Biochemist: An exposed tyrosine beside an isoleucine, with loops and charged side chains around it, marks this site on the 16S rRNA m(2)G 1207 methyltransferase from Bacillota.

The target sequence is: MAEHYYSENPTSGHDIKRIRFDFKGCTLEFITDAGVFSRGKIDTGSSVLLNALPDRLSGRVLDMGCGYGAIGISIAKAYQDVEVVMVDINSRAVELAQGNIKLNSINNATVYQSDGFAQVEGLFDIIVSNPPIRAGKRVVYAIFEQCAIYLKSGGEFYVVIQKKQGAESAMAKLAEIYGNCEKVARDGGYWVLRCVNSYGN

The starting minibinder, 77 residues long, is: EELKRTYIAIRDAIEIMARLKPRLKVLAKEGEAGDEEAKEDYAENLTVYQKLQRKLARNIVKFGELLANGASLAEIN

Here is the predicted structure of the unmutated complex.
């Protein structure tokens, strides 16, 4: 049984912030709730993951645990040949991400609530995640395993994890699951790990 | 193009279920051996599997209805 690690009623009240973020020649704006998410700027892990993505992406992209949409919306804005699906278990995150899709005039992304993969449909060319490390290793590693199941053969998983929050053990776990794992970026104590799915080969 | 989307949904559900089935067998064995995390993972994966079964059944019916209403298999290529 998965525990809820996010509060539906934050104790600090809502502190609505508007963040600007430049990515691949696009300017994006995000409305966020500082009592629930990163304050005042795009989360560093999300920025590091985005900057590690290849120049070309195509097909269906899943942003697993999308928050207010920093990763998924940035991908949808900057890459023309993708359709982005964004999911989060937190209903407030989904509300914010829906608003941010509209705010940035995104027409190639959707967001909805999902408990892990329970509401996710279909296979993906790419899955990206800045996972909820505070949910614990069991929850994070279950996400790693489920991503392999929901990737097309040859599809790729990108995840960002801080070194001090177990990126080395995460890399070992991913190599166990996927048979490969490459550190494709390292910035500010964050690692971006890339796995290629050979499932159904 | 609703017929093509329905076909893709059927194809993908079958593939995902095929991947989950051996995983469920492994988790069942590990749970029988006393691994409490495996028991929890089994329940979660089984829930997903059963939801896919229901979605697959609905999409098969929808696919047939679309064909009955004049959609063409040529749309799938």
């Amino acid at each position: 049984m998965a525990e809820h690690y996010y509060s539906e009623n934050p104790t600090s009240g809502h502190d609505i912030k508007r963040i600007r973020f430049d990515f691949k020649g696009c300017t994006l704006e995000f409305i966020t709730d500082a009592g629930v998410f990163s304050r005042g700027k795009i989360d560093t892990g999300s920025s590091v993951l985005l900057n590690a993505l290849p120049d070309r992406l195509s097909g269906r992209v899943l942003d697993m645990g999308c928050g207010y949409g920093a990763i998924g919306i940035s991908i949808a804005k900057a890459y023309q040949d993708v359709e982005v699906v964004m999911v989060d278990i937190n209903s407030r995150a989904v509300e914010l991400a829906q608003g941010n899709i509209k705010l940035n005039s995104i027409n190639n992304a959707t967001v909805y609530q999902s408990d892990g993969f329970a509401q996710v449909e279909g296979l993906f060319d790419i899955i990206v995640s800045n996972p909820p490390i505070r949910a614990g290793k069991r929850v994070v590693y279950a996400i790693f395993e489920q991503c392999a199941i929901y990737l097309k053969s040859g599809g790729e998983f990108y995840v960002v994890i801080q070194k001090k929050q177990g990126a080395e053990s995460a890399m070992a776990k991913l190599a166990e699951i996927y048979g490969n794992c490459e550190k494709v970026a390292r910035d500010g104590g964050y690692w971006v790990l890339r796995c290629v799915n050979s499932y159904g080969n | 193009e609703e017929l093509k989307r329905t076909y893709i949904a059927i194809r993908d559900a079958i593939e995902i279920m095929a991947r989950l089935k051996p995983r469920l067998k492994v988790l069942a064995k590990e749970g029988e051996a006393g691994d409490e995390e495996a028991k929890e993972d089994y329940a979660e994966n089984l829930t997903v599997y059963q939801k896919l079964q229901r979605k697959l059944a609905r999409n098969i019916v929808k696919f047939g209805e679309l064909l009955a209403n004049g959609a063409s298999l040529a749309e799938i290529n």

How do they fit together?

Structural biologist: Every structure and binding effect here comes from computed models of the complex, not from measurement. That tyrosine is the target's Tyr150. The binder's first helix lies across it and the target's Ile149 and Leu123, while the second reaches the target's Arg138, Gln146 and Glu121. Each candidate carries mutations in the binder and is compared with the working design, the best so far.

Biochemist: Take arginine 23 to isoleucine, in the first helix. The arginine forms a salt bridge with target Glu145.

Structural biologist: That is predicted to be beneficial, and it becomes the working design. Ile23 rests against target Ile149, and binder Glu37 gains a salt bridge to target Arg138. A nonpolar contact may be worth more here than an exposed ion pair.

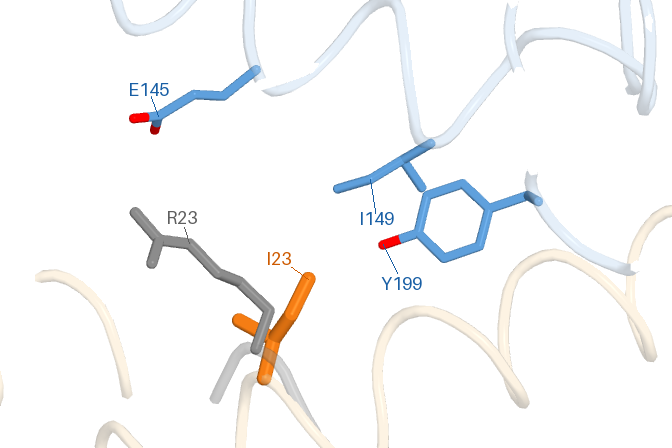
Arginine 23 to isoleucine near target Glu145, Ile149 and Tyr199, with the old side chain gray, the new one orange and target residues blue. Dashes in these pictures mark polar contacts in a single prediction; the text follows the consensus of the predictions, so the two can differ.

Biochemist: What about isoleucine 16 to leucine? The isoleucine sits against target Gly122, Leu123 and Tyr150.

Structural biologist: It is predicted to be strongly deleterious. No reliable binding arrangement emerges. Leucine is the same size but branches differently, so exact shape probably matters.

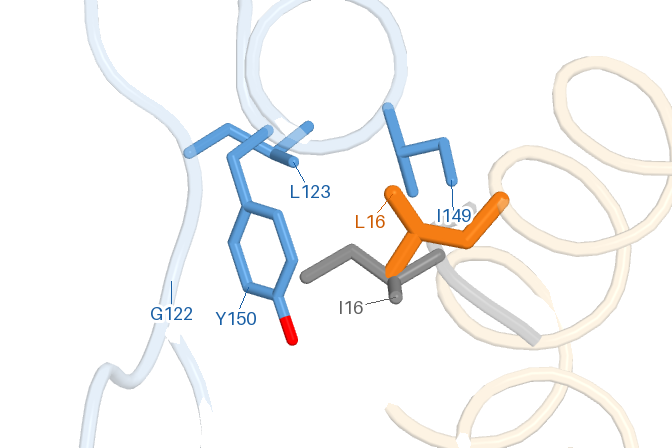
Isoleucine 16 to leucine, with target Gly122, Leu123, Ile149 and Tyr150.

Biochemist: And glutamate 30 to glutamine, at a first-helix position with no lasting target contact?

Structural biologist: The prediction is neutral, so Glu30 stays. Glutamine doesn't engage the target either.

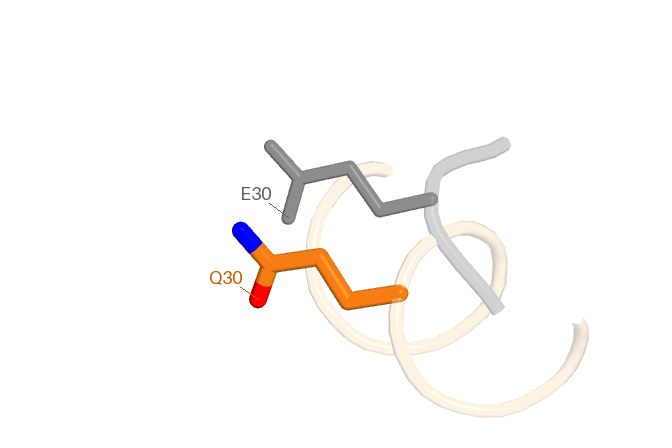
Glutamate 30 to glutamine, with no target residue nearby.

Biochemist: Suppose arginine 19 to tryptophan comes with isoleucine 23 to glutamate. Arg19 hydrogen-bonds to the target backbone at Ala148, Ile149 and Leu151 and leans on Ile149 and Tyr199; Ile23 also meets Ile149.

Structural biologist: Together they are predicted to be strongly deleterious. The binder cannot be placed with confidence. Lost hydrogen bonds or a charge beside a nonpolar patch could be responsible, but this candidate doesn't separate them.

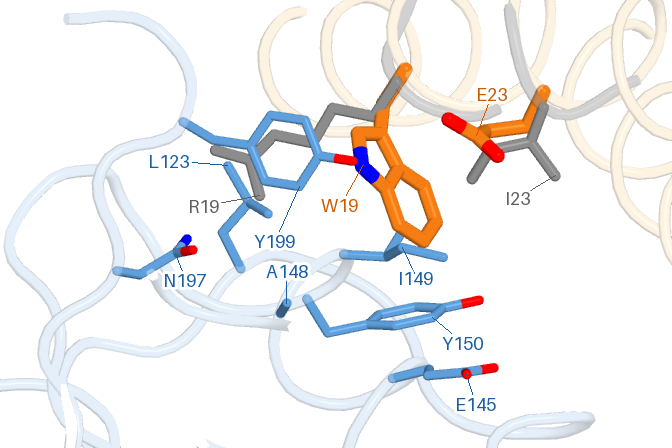
Arginine 19 to tryptophan and isoleucine 23 to glutamate, overlaid on the earlier pose near target Glu145, Ile149 and Tyr199.

Biochemist: How about leucine 20 to glutamate with lysine 55 to methionine? Leu20 grazes target Ile149, and Lys55, in the second helix, forms a salt bridge with target Glu121.

Structural biologist: This pair is predicted to be severely deleterious, with no convincing complex. Putting a carboxylate by Ile149 and removing the salt bridge are both plausible causes.

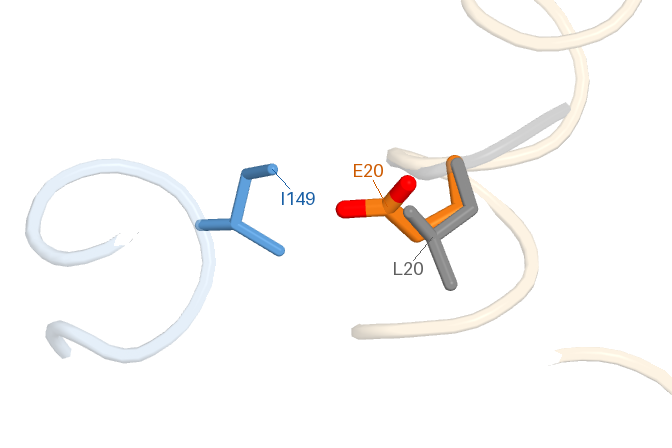
Leucine 20 to glutamate, overlaid on the earlier pose beside target Ile149.

Biochemist: What happens with lysine 51 to histidine? The lysine just brushes target Ala118 and Gln119.

Structural biologist: It is predicted to be neutral and isn't kept. His51 lies against Ala118, and binder Asn45 gains a hydrogen bond to target Gln146, apparently without net advantage.

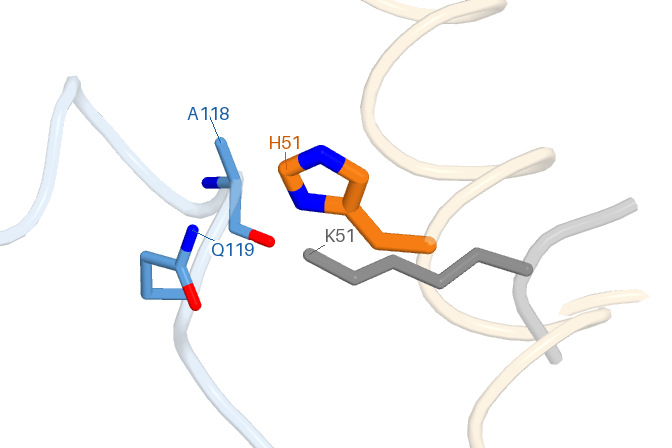
Lysine 51 to histidine, with target Ala118 and Gln119.

Biochemist: Consider arginine 19 to glutamate, replacing the side chain that bonds to the target backbone around Ile149.

Structural biologist: The predicted effect is deleterious. The binder adopts another pose, where Glu19 has no consistent target contact. A carboxylate cannot donate hydrogen bonds to backbone carbonyls, which may explain the shift.

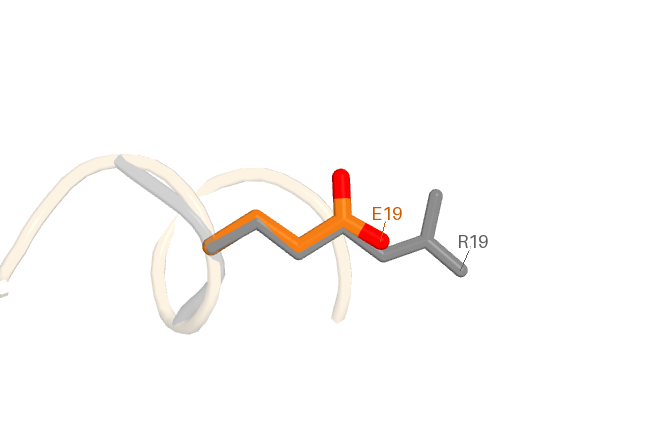
Arginine 19 to glutamate, with the old binder overlaid on the new pose and no target residue nearby.

Biochemist: And arginine 19 to tyrosine, at the same stretch of target backbone?

Structural biologist: That is predicted to be strongly deleterious, leaving no dependable pose. A ring and a hydroxyl seem a poor substitute for arginine's flexible reach and spread of donors.

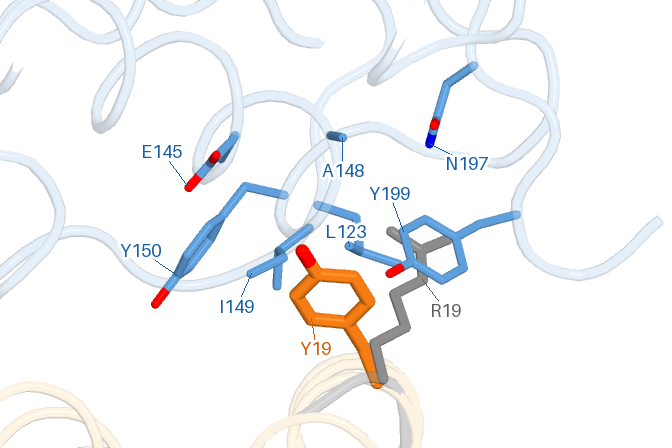
Arginine 19 to tyrosine, overlaid on the earlier pose near target Ala148, Ile149 and Tyr199.

Biochemist: What of arginine 19 to serine?

Structural biologist: It too is predicted to be strongly deleterious, and the binder's placement becomes uncertain. Serine is probably too short to reach the backbone. With acidic, aromatic and small replacements all faring poorly, arginine's combination of length and hydrogen bonding looks important.

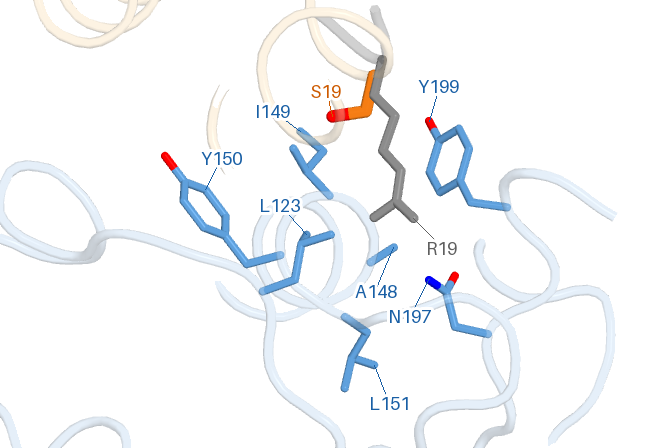
Arginine 19 to serine, overlaid on the earlier pose near target Ala148, Ile149, Leu151 and Tyr199.

Biochemist: In the second helix, how does valine 48 to leucine fare? The valine only skims target Tyr150.

Structural biologist: It is predicted to be beneficial and joins the working design. Leu48 reaches target Phe117, although binder Glu37 loses its salt bridge to target Arg138. The longer side chain likely covers more nonpolar surface.

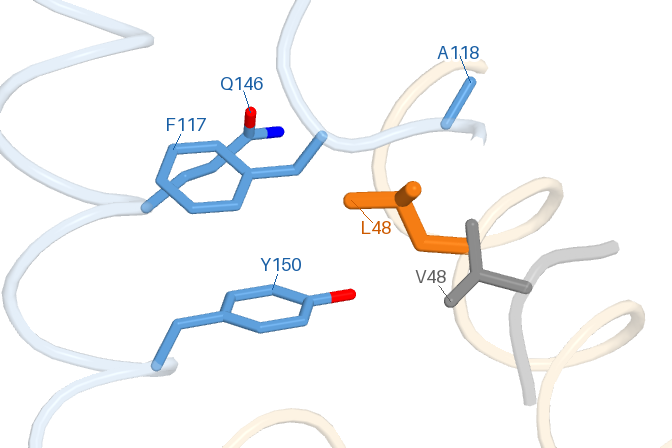
Valine 48 to leucine, with target Phe117, Ala118, Gln146 and Tyr150.

Biochemist: And aspartate 41 to lysine? The aspartate has a salt bridge with target Arg138.

Structural biologist: The charge reversal is predicted to be beneficial and is carried forward. Lys41 pairs with target Glu145, though it approaches the like-charged target Lys173, and binder Arg19 loses its bond to target Ala148. Binder Glu40 and Glu44 already pair with Arg138, so engaging Glu145 may be the better use of this position.

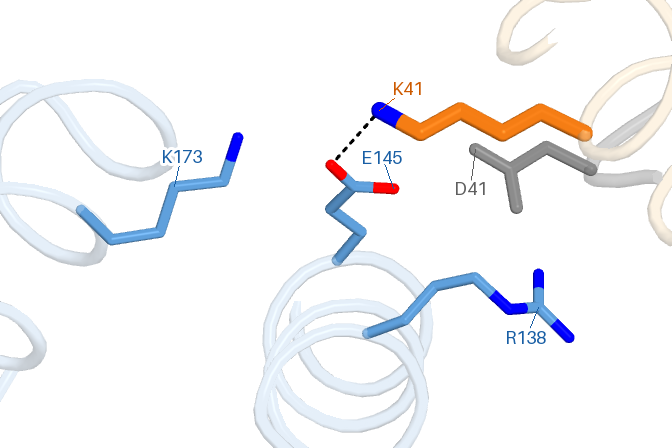
Aspartate 41 to lysine, with target Arg138, Glu145 and Lys173.

Biochemist: What about alanine 9 to tyrosine, early in the first helix? The alanine has no regular partner on the target.

Structural biologist: This candidate is predicted to be neutral, leaving the working design unchanged. Tyr9 meets target Glu121, but that contact seems to add little here.

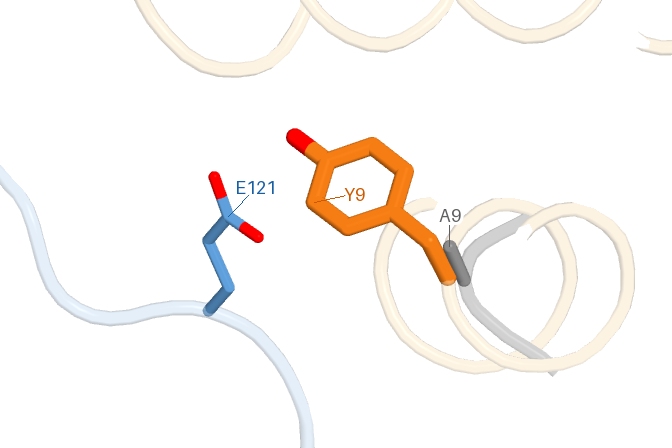
Alanine 9 to tyrosine, beside target Glu121.

Biochemist: Take leucine 52 to glutamate. The leucine makes only glancing contact with target Tyr150.

Structural biologist: That is predicted to be beneficial and is adopted. Glu52 hydrogen-bonds to Tyr150, whose hydroxyl probably suits a carboxylate better than a hydrocarbon. Other changes may contribute: binder Arg19 regains its bond to target Ala148, and binder Lys51 bonds to the target backbone at Phe117 and Val120.

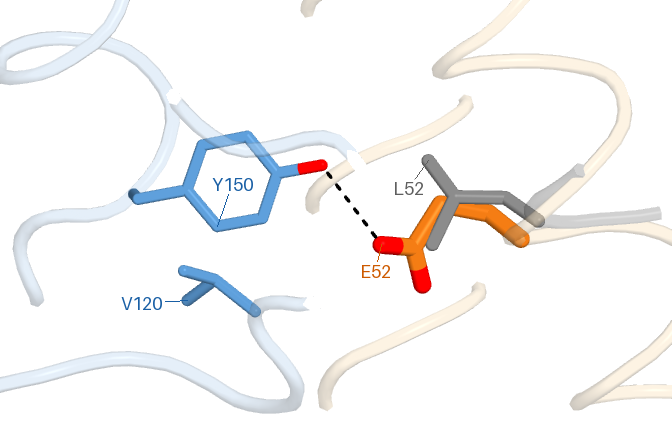
Leucine 52 to glutamate, with target Val120 and Tyr150.

Biochemist: Now combine alanine 9 to tyrosine with lysine 51 to asparagine. Ala9 still lacks a partner, while Lys51 makes those backbone bonds, touches target Ala118 and hydrogen-bonds to target Tyr150.

Structural biologist: The combination is predicted to be beneficial, and both mutations stay. Tyr9 lies over target Glu121 and Gly122, while Asn51 hardly reaches Ala118. Binder Lys55 now bonds to the backbone of target Phe117, and target Glu121 gains a salt bridge from binder Arg58 and a hydrogen bond from binder Asn59. In exchange, binder Ile16, Arg19 and Leu48 lose their contacts with target Gly122, Ala148 and Phe117, respectively.

Shortening residue 51 may let Lys55 take over at the loop. Still, Tyr9 alone is neutral in an earlier background and Asn51 has no candidate of its own, so neither can take sole credit.

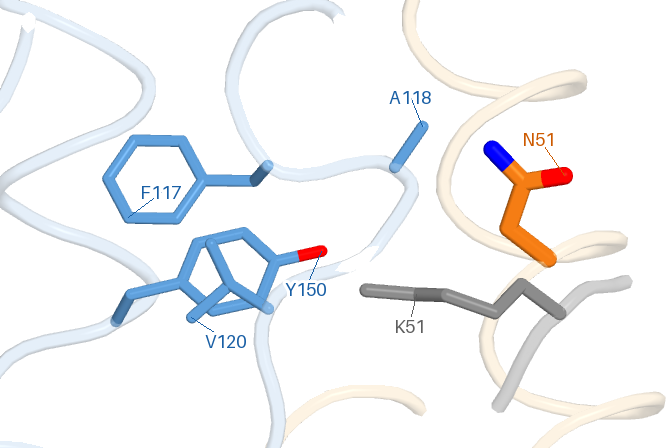
Lysine 51 to asparagine, with target Phe117, Ala118, Val120 and Tyr150.

Biochemist: How about glutamine 53 to lysine? This second-helix glutamine has no persistent target contact.

Structural biologist: It is predicted to be neutral and is left out. Lysine finds no partner there either.

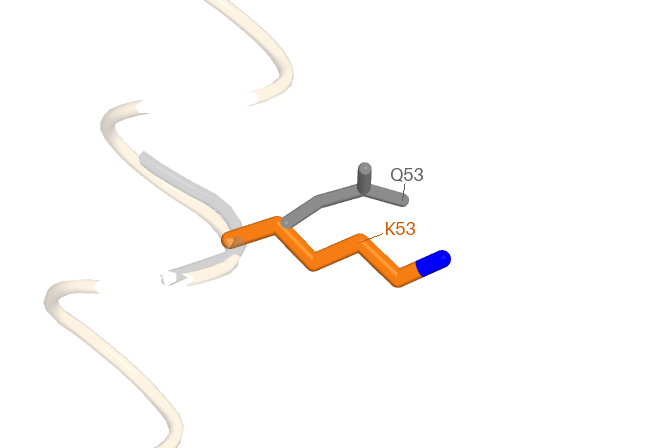
Glutamine 53 to lysine, with no target residue in range.

Biochemist: And alanine 33 to glycine, in the first helix, where the alanine also stays clear of the target?

Structural biologist: Again the prediction is neutral, and Ala33 remains. Glycine likewise sits outside the interface.

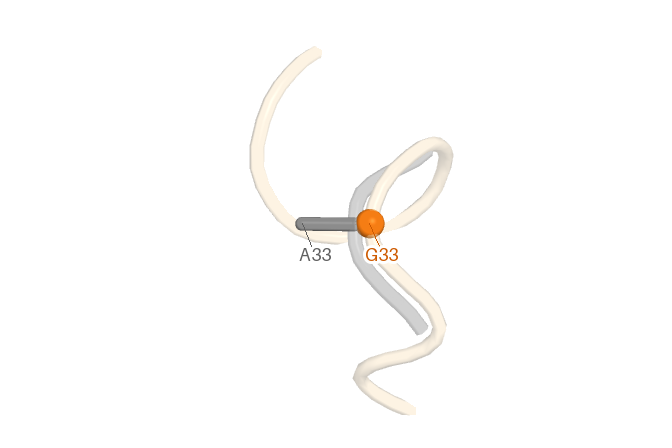
Alanine 33 to glycine, with no target residue close by.

Biochemist: What does isoleucine 16 to serine do? The isoleucine now rests on target Leu123 and Tyr150.

Structural biologist: It is predicted to be strongly deleterious. The binder docks differently, with no stable target contact from Ser16. Together with the leucine result, this suggests a need for both nonpolar bulk and isoleucine's shape.

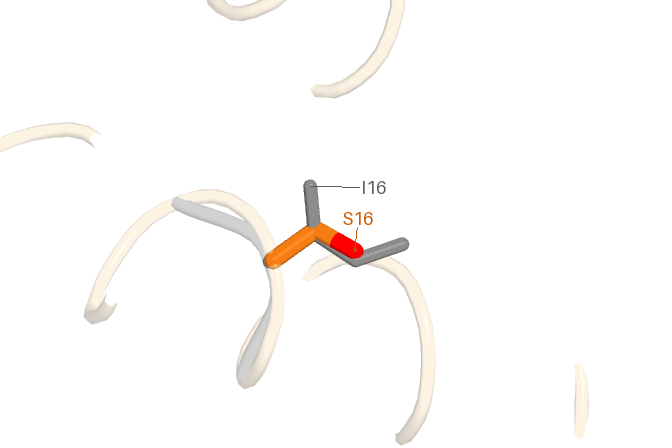
Isoleucine 16 to serine, with the old binder overlaid on the new pose and no target residue nearby.

Biochemist: Consider leucine 20 to valine with leucine 48 to phenylalanine. Leu20 touches target Ile149, and Leu48 touches target Gln146.

Structural biologist: The pair is predicted to be deleterious, so both leucines stay. Val20 still meets Ile149, and Phe48 lies against target Ile149 and Tyr150. These contacts don't explain the decline, and neither mutation can be singled out.

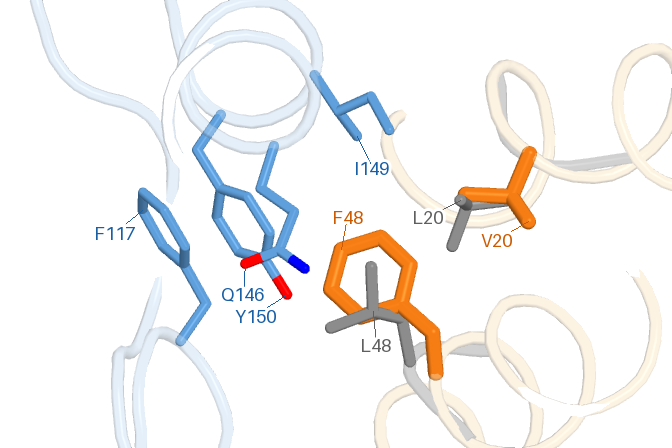
Leucine 48 to phenylalanine and leucine 20 to valine, with target Phe117, Gln146, Ile149 and Tyr150.

Biochemist: Which design comes out best overall?

Structural biologist: The one carrying Tyr9, Ile23, Lys41, Leu48, Asn51 and Glu52. It is predicted to be far better than the start, with a confidently modelled interface.

Its sequence is: EELKRTYIYIRDAIEIMARLKPILKVLAKEGEAGDEEAKEKYAENLTLYQNEQRKLARNIVKFGELLANGASLAEIN

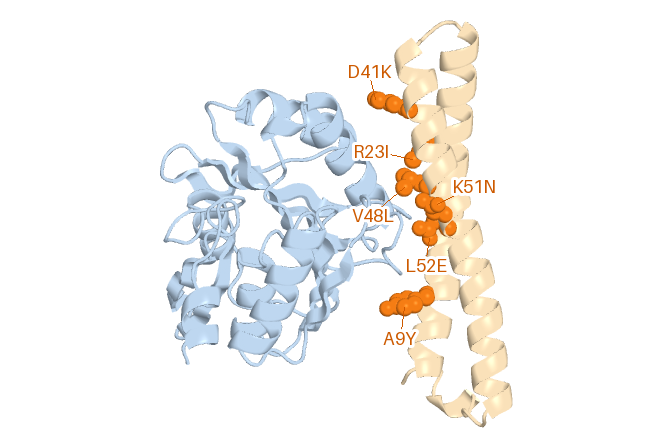
The whole final complex, with the target pale blue, the binder pale orange and side chains that differ from the start as orange spheres.

Biochemist: So what does this target want from a binder?

Structural biologist: On the first helix, the predictions favor isoleucine at 16, fitted against target Leu123 and Tyr150, and arginine at 19, donating hydrogen bonds to the target backbone at Ile149 and Leu151. Around them, nonpolar Leu20 and Ile23 cover target Ile149, while Asp12 and Glu15 meet target Leu123.

On the second helix, they favor leucine over valine at 48, glutamate at 52 for the target's tyrosine hydroxyl, and complementary charges: Lys41 for target Glu145, Glu40 and Glu44 for target Arg138, and Arg58 for target Glu121. Binder Tyr9 and Asn51 are favored as a pair, with Lys55 bonding to the target's loop backbone. The mutations at 30, 33 and 53, away from the interface, make no predicted difference.

Above all, the predictions argue against replacing binder Ile16 or Arg19. They also disfavor the candidate with valine at 20 and phenylalanine at 48, and those with glutamate at 20 or 23 beside target Ile149, though that evidence comes only from paired mutations.